The target was killer suppression protein. Its site was a mostly helical surface on which charged side chains lay beside small nonpolar patches.

Target sequence: MKVEFRTNKLKRQCEDPRSAQKEFGPDIGNKLTQRIGELVAAKSLKDIKAIPATRLHKLEGNRDDQYAVDLVHPYRLVFKPILENKSDISKLELITIVRIEEVVDYHGKKK

Starting antibody Fv: VH: EVQLVESGGGLVQPGRSLRLSCTASGFTFSKYSMDWVRQAPGKGLEWVAEIFTKDDDSHTEYAESVKGRFTISRDDSKSIVYLQMNSLRTEDTALYYCTREFPVKVGGFSYFGMDVWGKGTTVTVSS VL: DIQMTQSPSSVSASVGDRVTITCRASQSVSSYLNWYQQKPGKAPKLLIYKASTLQSGVPSRFSGSGSGTDFTLTISSLQPEDFASYFCQQSYIGPLTFGGGTKVEME

In silico complex, binder last:
Amino acid sequence: MKVEFRTNKLKRQCEDPRSAQKEFGPDIGNKLTQRIGELVAAKSLKDIKAIPATRLHKLEGNRDDQYAVDLVHPYRLVFKPILENKSDISKLELITIVRIEEVVDYHGKKK
Amino acid sequence: EVQLVESGGGLVQPGRSLRLSCTASGFTFSKYSMDWVRQAPGKGLEWVAEIFTKDDDSHTEYAESVKGRFTISRDDSKSIVYLQMNSLRTEDTALYYCTREFPVKVGGFSYFGMDVWGKGTTVTVSS
Amino acid sequence: DIQMTQSPSSVSASVGDRVTITCRASQSVSSYLNWYQQKPGKAPKLLIYKASTLQSGVPSRFSGSGSGTDFTLTISSLQPEDFASYFCQQSYIGPLTFGGGTKVEME
Repeated sequence: MKVEFRTNKLKRQCEDPRSAQKEFGPDIGNKLTQRIGELVAAKSLKDIKAIPATRLHKLEGNRDDQYAVDLVHPYRLVFKPILENKSDISKLELITIVRIEEVVDYHGKKK
Repeated sequence: EVQLVESGGGLVQPGRSLRLSCTASGFTFSKYSMDWVRQAPGKGLEWVAEIFTKDDDSHTEYAESVKGRFTISRDDSKSIVYLQMNSLRTEDTALYYCTREFPVKVGGFSYFGMDVWGKGTTVTVSS
Repeated sequence: DIQMTQSPSSVSASVGDRVTITCRASQSVSSYLNWYQQKPGKAPKLLIYKASTLQSGVPSRFSGSGSGTDFTLTISSLQPEDFASYFCQQSYIGPLTFGGGTKVEME
């Protein structure tokens, strides 16, 4: 699928394993590279859901327009579906473009 | 024409310092990561250090054998990359190459190769 | 650190021979593997990047294959200008590391 990035720095970190490792360390960086490869190769988020290790889930609250996949505990990769129709946010087979938002520690922050 | 020209090599005693320079021409220097690679006489290639672009906060990486002793830096306004070598040891004796890493984007990833090399500058550390 | 093990360390061959050089990484480097050629007294020259993609201007008799931990450089029909040393290099994880080299010399 098409993968976009919120910032140029984030784009470099996702596109270059060495930049990912420098920012996040080898374990998180290597997992980030793996997750980006899975997103690029997938036809839609439905394919990502079929990979149990990603633990793909939609965020809650004021971030309910965004999804996350697991990296290395407690870190996750957060991204936003790019949709013409926002009512399609839960239709994984229709989500074919995503924008990477951040790598974040979700340690105890969500319900 | 794309060129890299190294300078600053010489004969020095153990424990002393040298600063290598690499002057780049024929390309937009600020857009490329730069490396130092060394080759001891009759030996293979050993990566020494890397400096990323300003867009990557000019991050640096070092081989374990030189970490804490060598410092790579760059001056984008002059198109120069430097290697400050402190506390030199006899095992640092080598021909030092300056290299450019060229990115190729494939399938959402950047792949790098050292596509331009200088001729090298010789450092001899001997008592 | 990822250790790169090249074999053989040297090979004696004749013009027209098929030459195969292998490179093994101590852990997966995916396809982040480059091959370089170095002639005596000269700087290295990039031959192959991304395991199997030829650099511009490199003759088609050179080919690369592999992914993960095991990689191969092949020269399908050795030419006089191919007598040189060859190095693999991983670019997946810093620090960057080279193989020990393979010297291809005239029989």

Numbering is sequential along each chain, and antibody residues are marked VH or VL to distinguish them from the target's. All structures and outcomes here were predicted by computation, and none was tested in the laboratory.

## Serine at VH 55

VH D55→S, in CDR-H2, gave a poorer predicted binder. The aspartate had rested against target R12, with a backbone hydrogen bond to it. The mutant could not be placed reliably, so the cost of removing an acid beside arginine was only an inference.

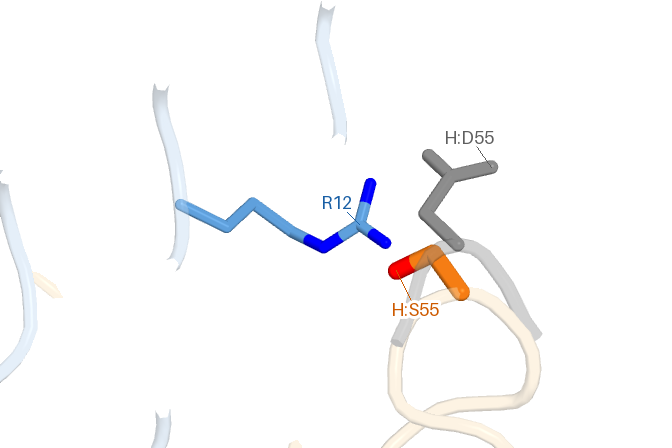
VH D55→S beside target R12, with the old side chain gray, the new one orange and target residues blue. In every panel, a dashed line is a polar contact in that particular model; the text follows the consensus of the predictions, so the two can differ.

## Glutamate at VH 112

VH F112→E, in CDR-H3, was predicted to impair binding severely. The ring had lain against target D16 and R18. No dependable pose emerged, but glutamate probably sacrificed that flat surface while bringing a like charge near D16.

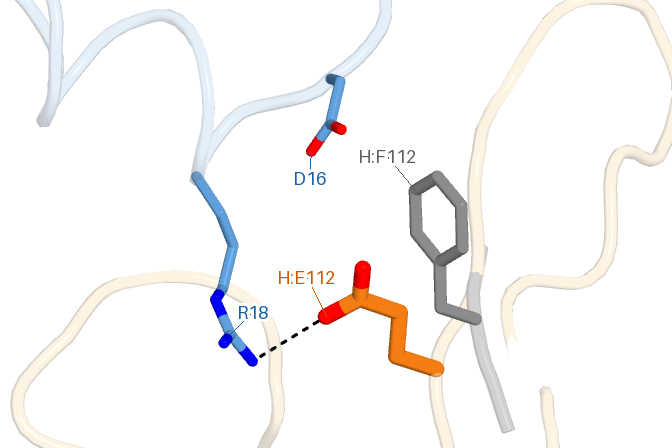
VH F112→E with target D16 and R18.

## Asparagine at VH 105

VH K105→N made a far poorer predicted binder. This CDR-H3 lysine had formed a salt bridge with target E15, despite sitting near K11. The mutant's placement was uncertain, but losing the bridge plausibly outweighed any relief from repulsion.

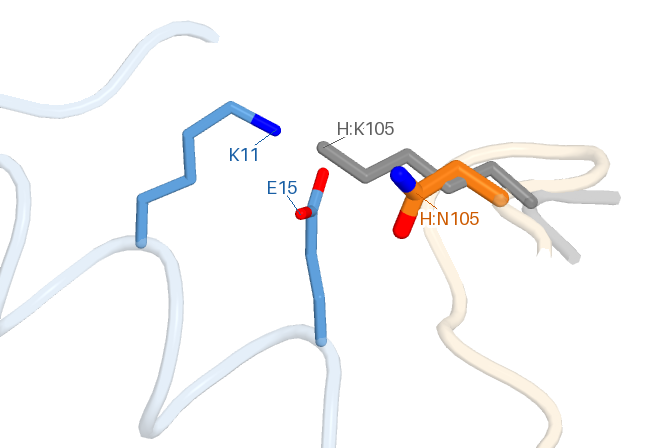
VH K105→N with target K11 and E15.

## Asparagine at VH 55

VH D55→N was predicted to impair binding, and its pose was unresolved. Asparagine keeps roughly the shape of aspartate without the charge. Together with the serine mutant, this suggested that the acid mattered beside target R12 in the starting design.

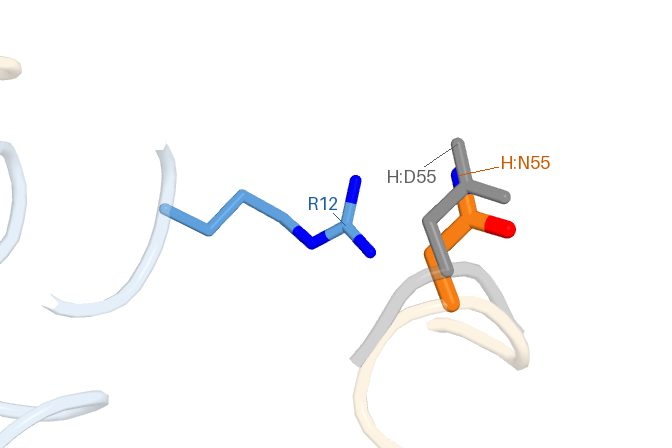
VH D55→N beside target R12.

## Phenylalanine at VL 92

VL Y92→F, in CDR-L3, produced a better predicted binder and became the parent sequence. The ring stayed against target P17, although a backbone hydrogen bond to Q21 disappeared. Elsewhere, VH D56 gained a hydrogen bond to target S19 and approached the like-charged D16. A less polar ring may have suited proline, but these mixed changes offered no clear explanation.

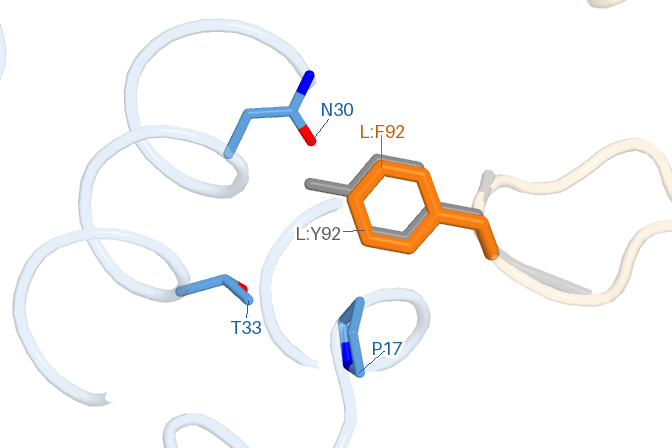
VL Y92→F with target P17, N30 and T33.

## Tryptophan at VH 112

With VH F112→W, the design was a far poorer predicted binder. Phenylalanine had fitted against target D16 and R18, whereas the mutant had no trustworthy pose. The larger indole may have been hard to accommodate in this parent sequence.

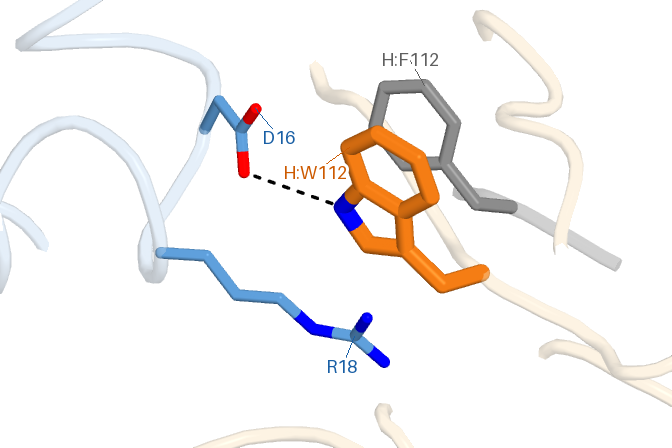
VH F112→W with target D16 and R18.

## Serine at VH 53 and tyrosine at VL 94

Together, VH T53→S and VL G94→Y were predicted to improve binding, and both were carried forward. Neither residue at VH 53 made a steady target contact. In CDR-L3, glycine's backbone hydrogen bond to target Q21 gave way to a tyrosine lying against R18.

CDR-H2 also shifted its hold on target R12: VH D55 let go, VH F52 and VH H59 made contact, and VH D56 gained a backbone hydrogen bond. Aromatic rings suit arginine's flat guanidinium group, which may explain the gain, but neither mutation was tried alone.

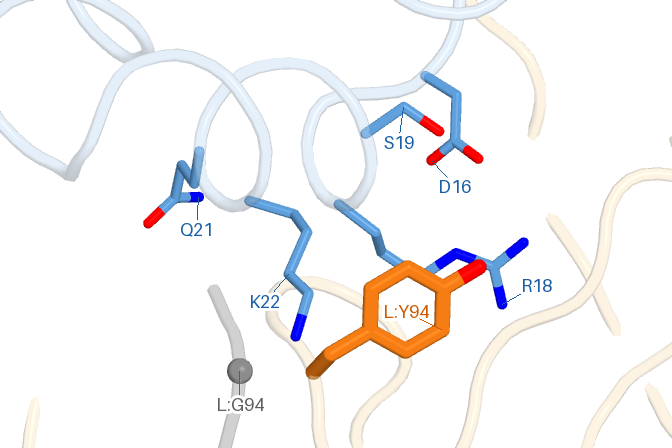
VL G94→Y with target D16, R18, S19, Q21 and K22.

## Tryptophan at VH 112 again

In the new parent sequence, VH F112→W left predicted binding about unchanged and was not kept. Tryptophan retained contact with target R18 but lost D16, while VL Y94 gained a hydrogen bond to R18, perhaps compensating. The earlier penalty therefore appeared to depend on the surrounding sequence.

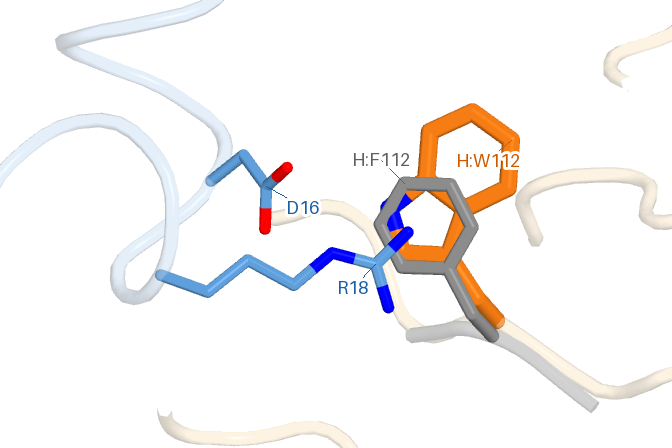
VH F112→W beside target D16 and R18.

## Lysine at VH 108 and serine at VL 93

Combining VH G108→K with VL I93→S yielded a far poorer predicted binder. The CDR-H3 glycine had grazed target E15 and V40, and the CDR-L3 isoleucine had leaned on Q21. Crowding by lysine or lost isoleucine packing could have been responsible; with paired mutations and no reliable pose, the cause remained open.

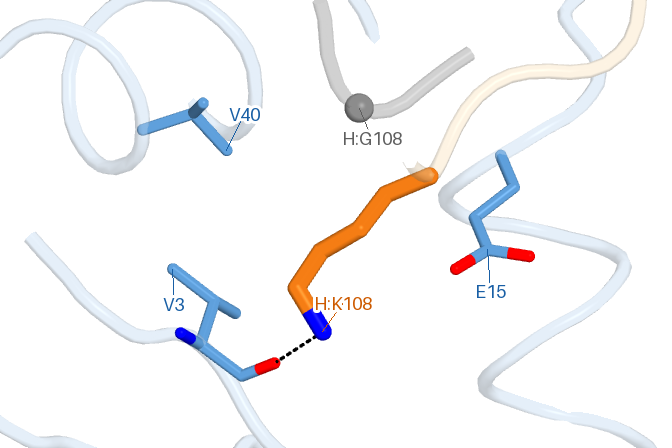
VH G108→K with target V3, E15 and V40.

## Aspartate at VL 93

VL I93→D was predicted to impair binding greatly. Aspartate still lay against target Q21, as isoleucine had, so the contacts did not explain the drop. Partly burying a charge where a nonpolar group had been was one possible cost.

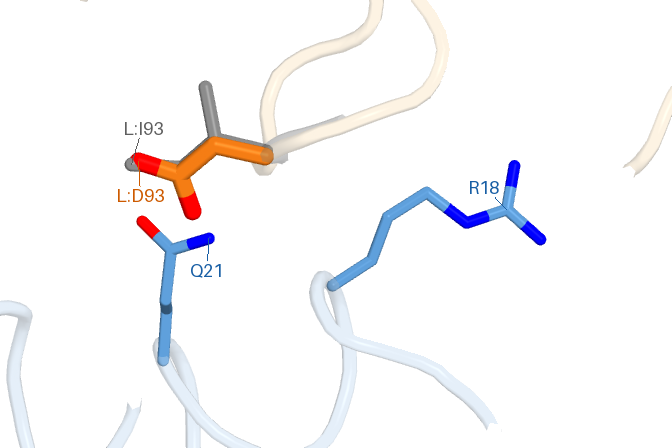
VL I93→D with target R18 and Q21.

## Arginine at VH 108

The single mutant VH G108→R was a far poorer predicted binder. Glycine had only brushed target E15 and V40, and the mutant could not be positioned with confidence. A long, charged side chain may have lacked room, or the loop may have needed glycine's flexibility. Either would also fit the lysine result.

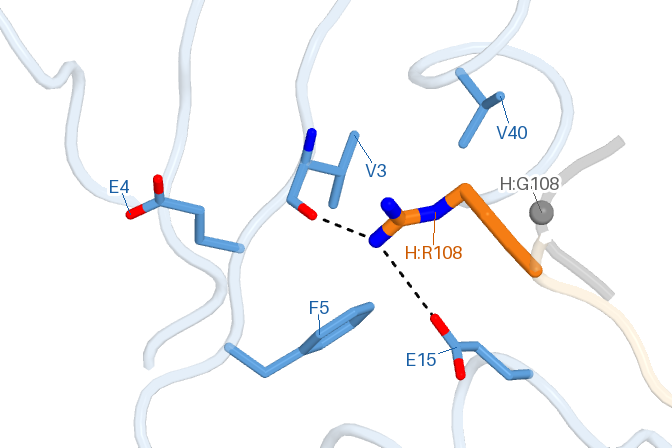
VH G108→R with target V3, E4, F5, E15 and V40.

## Tyrosine at VH 52 and asparagine at VL 32

The pair VH F52→Y and VL Y32→N was predicted to impair binding. VH Y52 kept the contact with target R12, reached D16 and hydrogen-bonded to D16 and S19. In CDR-L1, however, asparagine lost the ring's contact with target P17, and VH F109 also left E15. Lost packing may have outweighed the added polar bonds, though the two mutations were not separated.

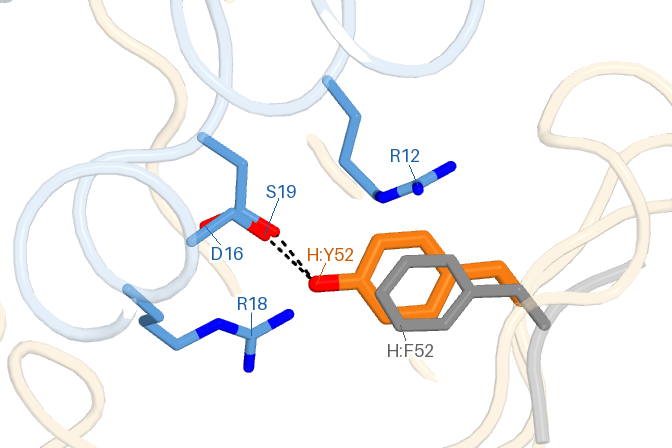
VH F52→Y with target R12, D16, R18 and S19.

## Tyrosine at VH 109

VH F109→Y, in CDR-H3, gave a poorer predicted binder. Phenylalanine had nestled among target E15, T33, I36 and G37. Tyrosine kept T33 and G37 and hydrogen-bonded to the T33 backbone, but lost E15 and I36. Accommodating the hydroxyl may have displaced the ring from this partly nonpolar patch.

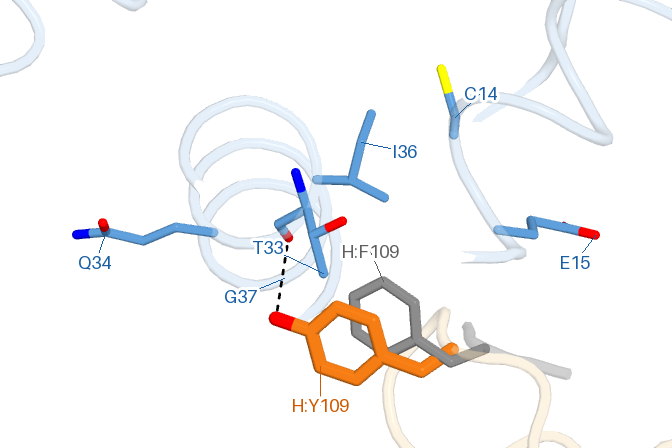
VH F109→Y with target C14, E15, T33, Q34, I36 and G37.

## Glutamate at VH 57

VH D57→E, in CDR-H2, was predicted to impair binding. Aspartate had made glancing contact with target N8, while glutamate found no lasting partner. Since the charge was unchanged, length may have mattered, but so faint a contact explained little.

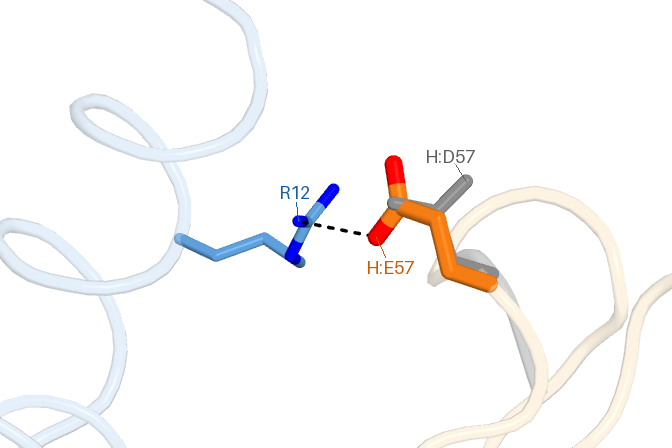
VH D57→E near target R12, with the old binder laid onto the new pose.

## Tyrosine at VH 56

VH D56→Y made a better predicted binder and was adopted into the parent sequence. This CDR-H2 aspartate had made a backbone hydrogen bond to target R12. Tyrosine instead lay along K11 and R12 and hydrogen-bonded to E15, plausibly matching its ring to the long basic side chains and its hydroxyl to the acid.

Elsewhere, VH F52 gained contact with target D16, VH D57 with N8 and VL F92 with Q21. VH F109 lost target E15 and I36, so those contacts were apparently dispensable here, and VL F92 lost a backbone hydrogen bond with R18.

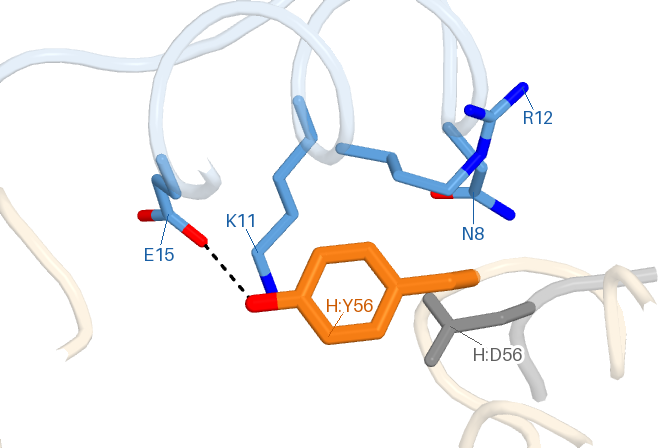
VH D56→Y with target N8, K11, R12 and E15.

## Tyrosine at VL 96

VL L96→Y, in CDR-L3, was predicted to impair binding sharply. Leucine had only skimmed target R18, whereas tyrosine pressed against it and formed a hydrogen bond. The added contacts did not account for the result, although the ring might have crowded an already well-enclosed arginine.

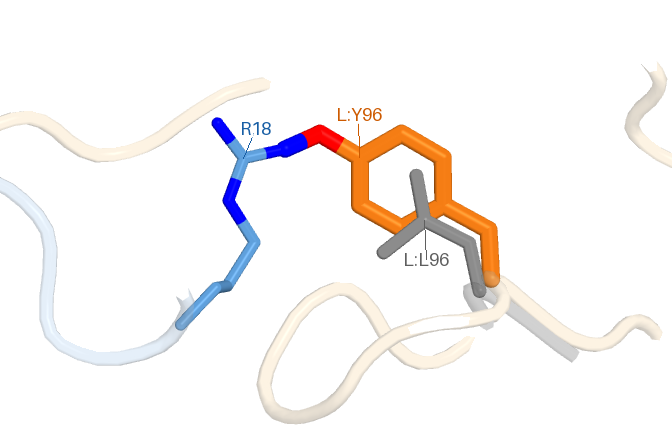
VL L96→Y beside target R18.

## Serine at VH 107 and methionine at VL 32

Predicted binding was essentially unaltered by VH G107→S with VL Y32→M, and neither was retained. Serine, like glycine, made only light contact with target I36, G37 and V40. Methionine preserved tyrosine's contact with P17, suggesting that a nonpolar surface could serve there without a ring.

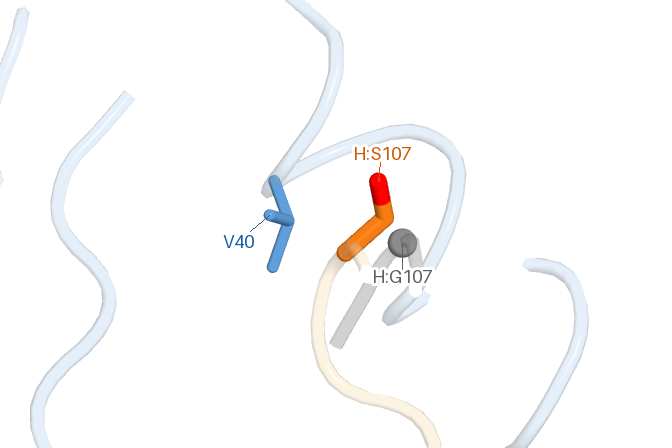
VH G107→S beside target V40.

## The design and its interface

The best design carried VH T53→S, VH D56→Y, VL Y92→F and VL G94→Y. It was a far better predicted binder than the start, with an interface modelled at moderate confidence.

Final sequence: VH: EVQLVESGGGLVQPGRSLRLSCTASGFTFSKYSMDWVRQAPGKGLEWVAEIFSKDYDSHTEYAESVKGRFTISRDDSKSIVYLQMNSLRTEDTALYYCTREFPVKVGGFSYFGMDVWGKGTTVTVSS VL: DIQMTQSPSSVSASVGDRVTITCRASQSVSSYLNWYQQKPGKAPKLLIYKASTLQSGVPSRFSGSGSGTDFTLTISSLQPEDFASYFCQQSFIYPLTFGGGTKVEME

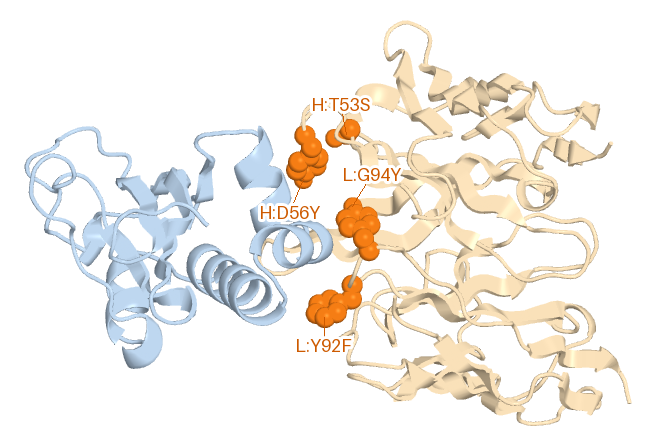
The final complex, with the target pale blue, the binder pale orange and side chains that differ from the start as orange spheres.

The predictions favored surrounding the target's arginines with acids and aromatic rings. Target R18 formed salt bridges with VH E50 and VH E101 and lay against VH F112 and VL Y94, while target R12 met VH F52, VH Y56 and VH H59. Target E15 was served by hydrogen-bond donors and a positive charge, from VH Y56, VH S110 and VH K105, and target K22 paired with the acidic VH E61. Largely nonpolar side chains were favored at VL 32, 92 and 93, over target P17 and Q21, as was phenylalanine at VH 109, against T33 and G37.

The predictions argued against neutralizing VH D55 or VH K105 in the starting design, lengthening VH D57, placing acids at VH 112 or VL 93, and putting long basic residues at VH 108 or tyrosine at VL 96. Tryptophan at VH 112 was neutral at best, and an extra hydrogen bond was no guarantee of better predicted binding.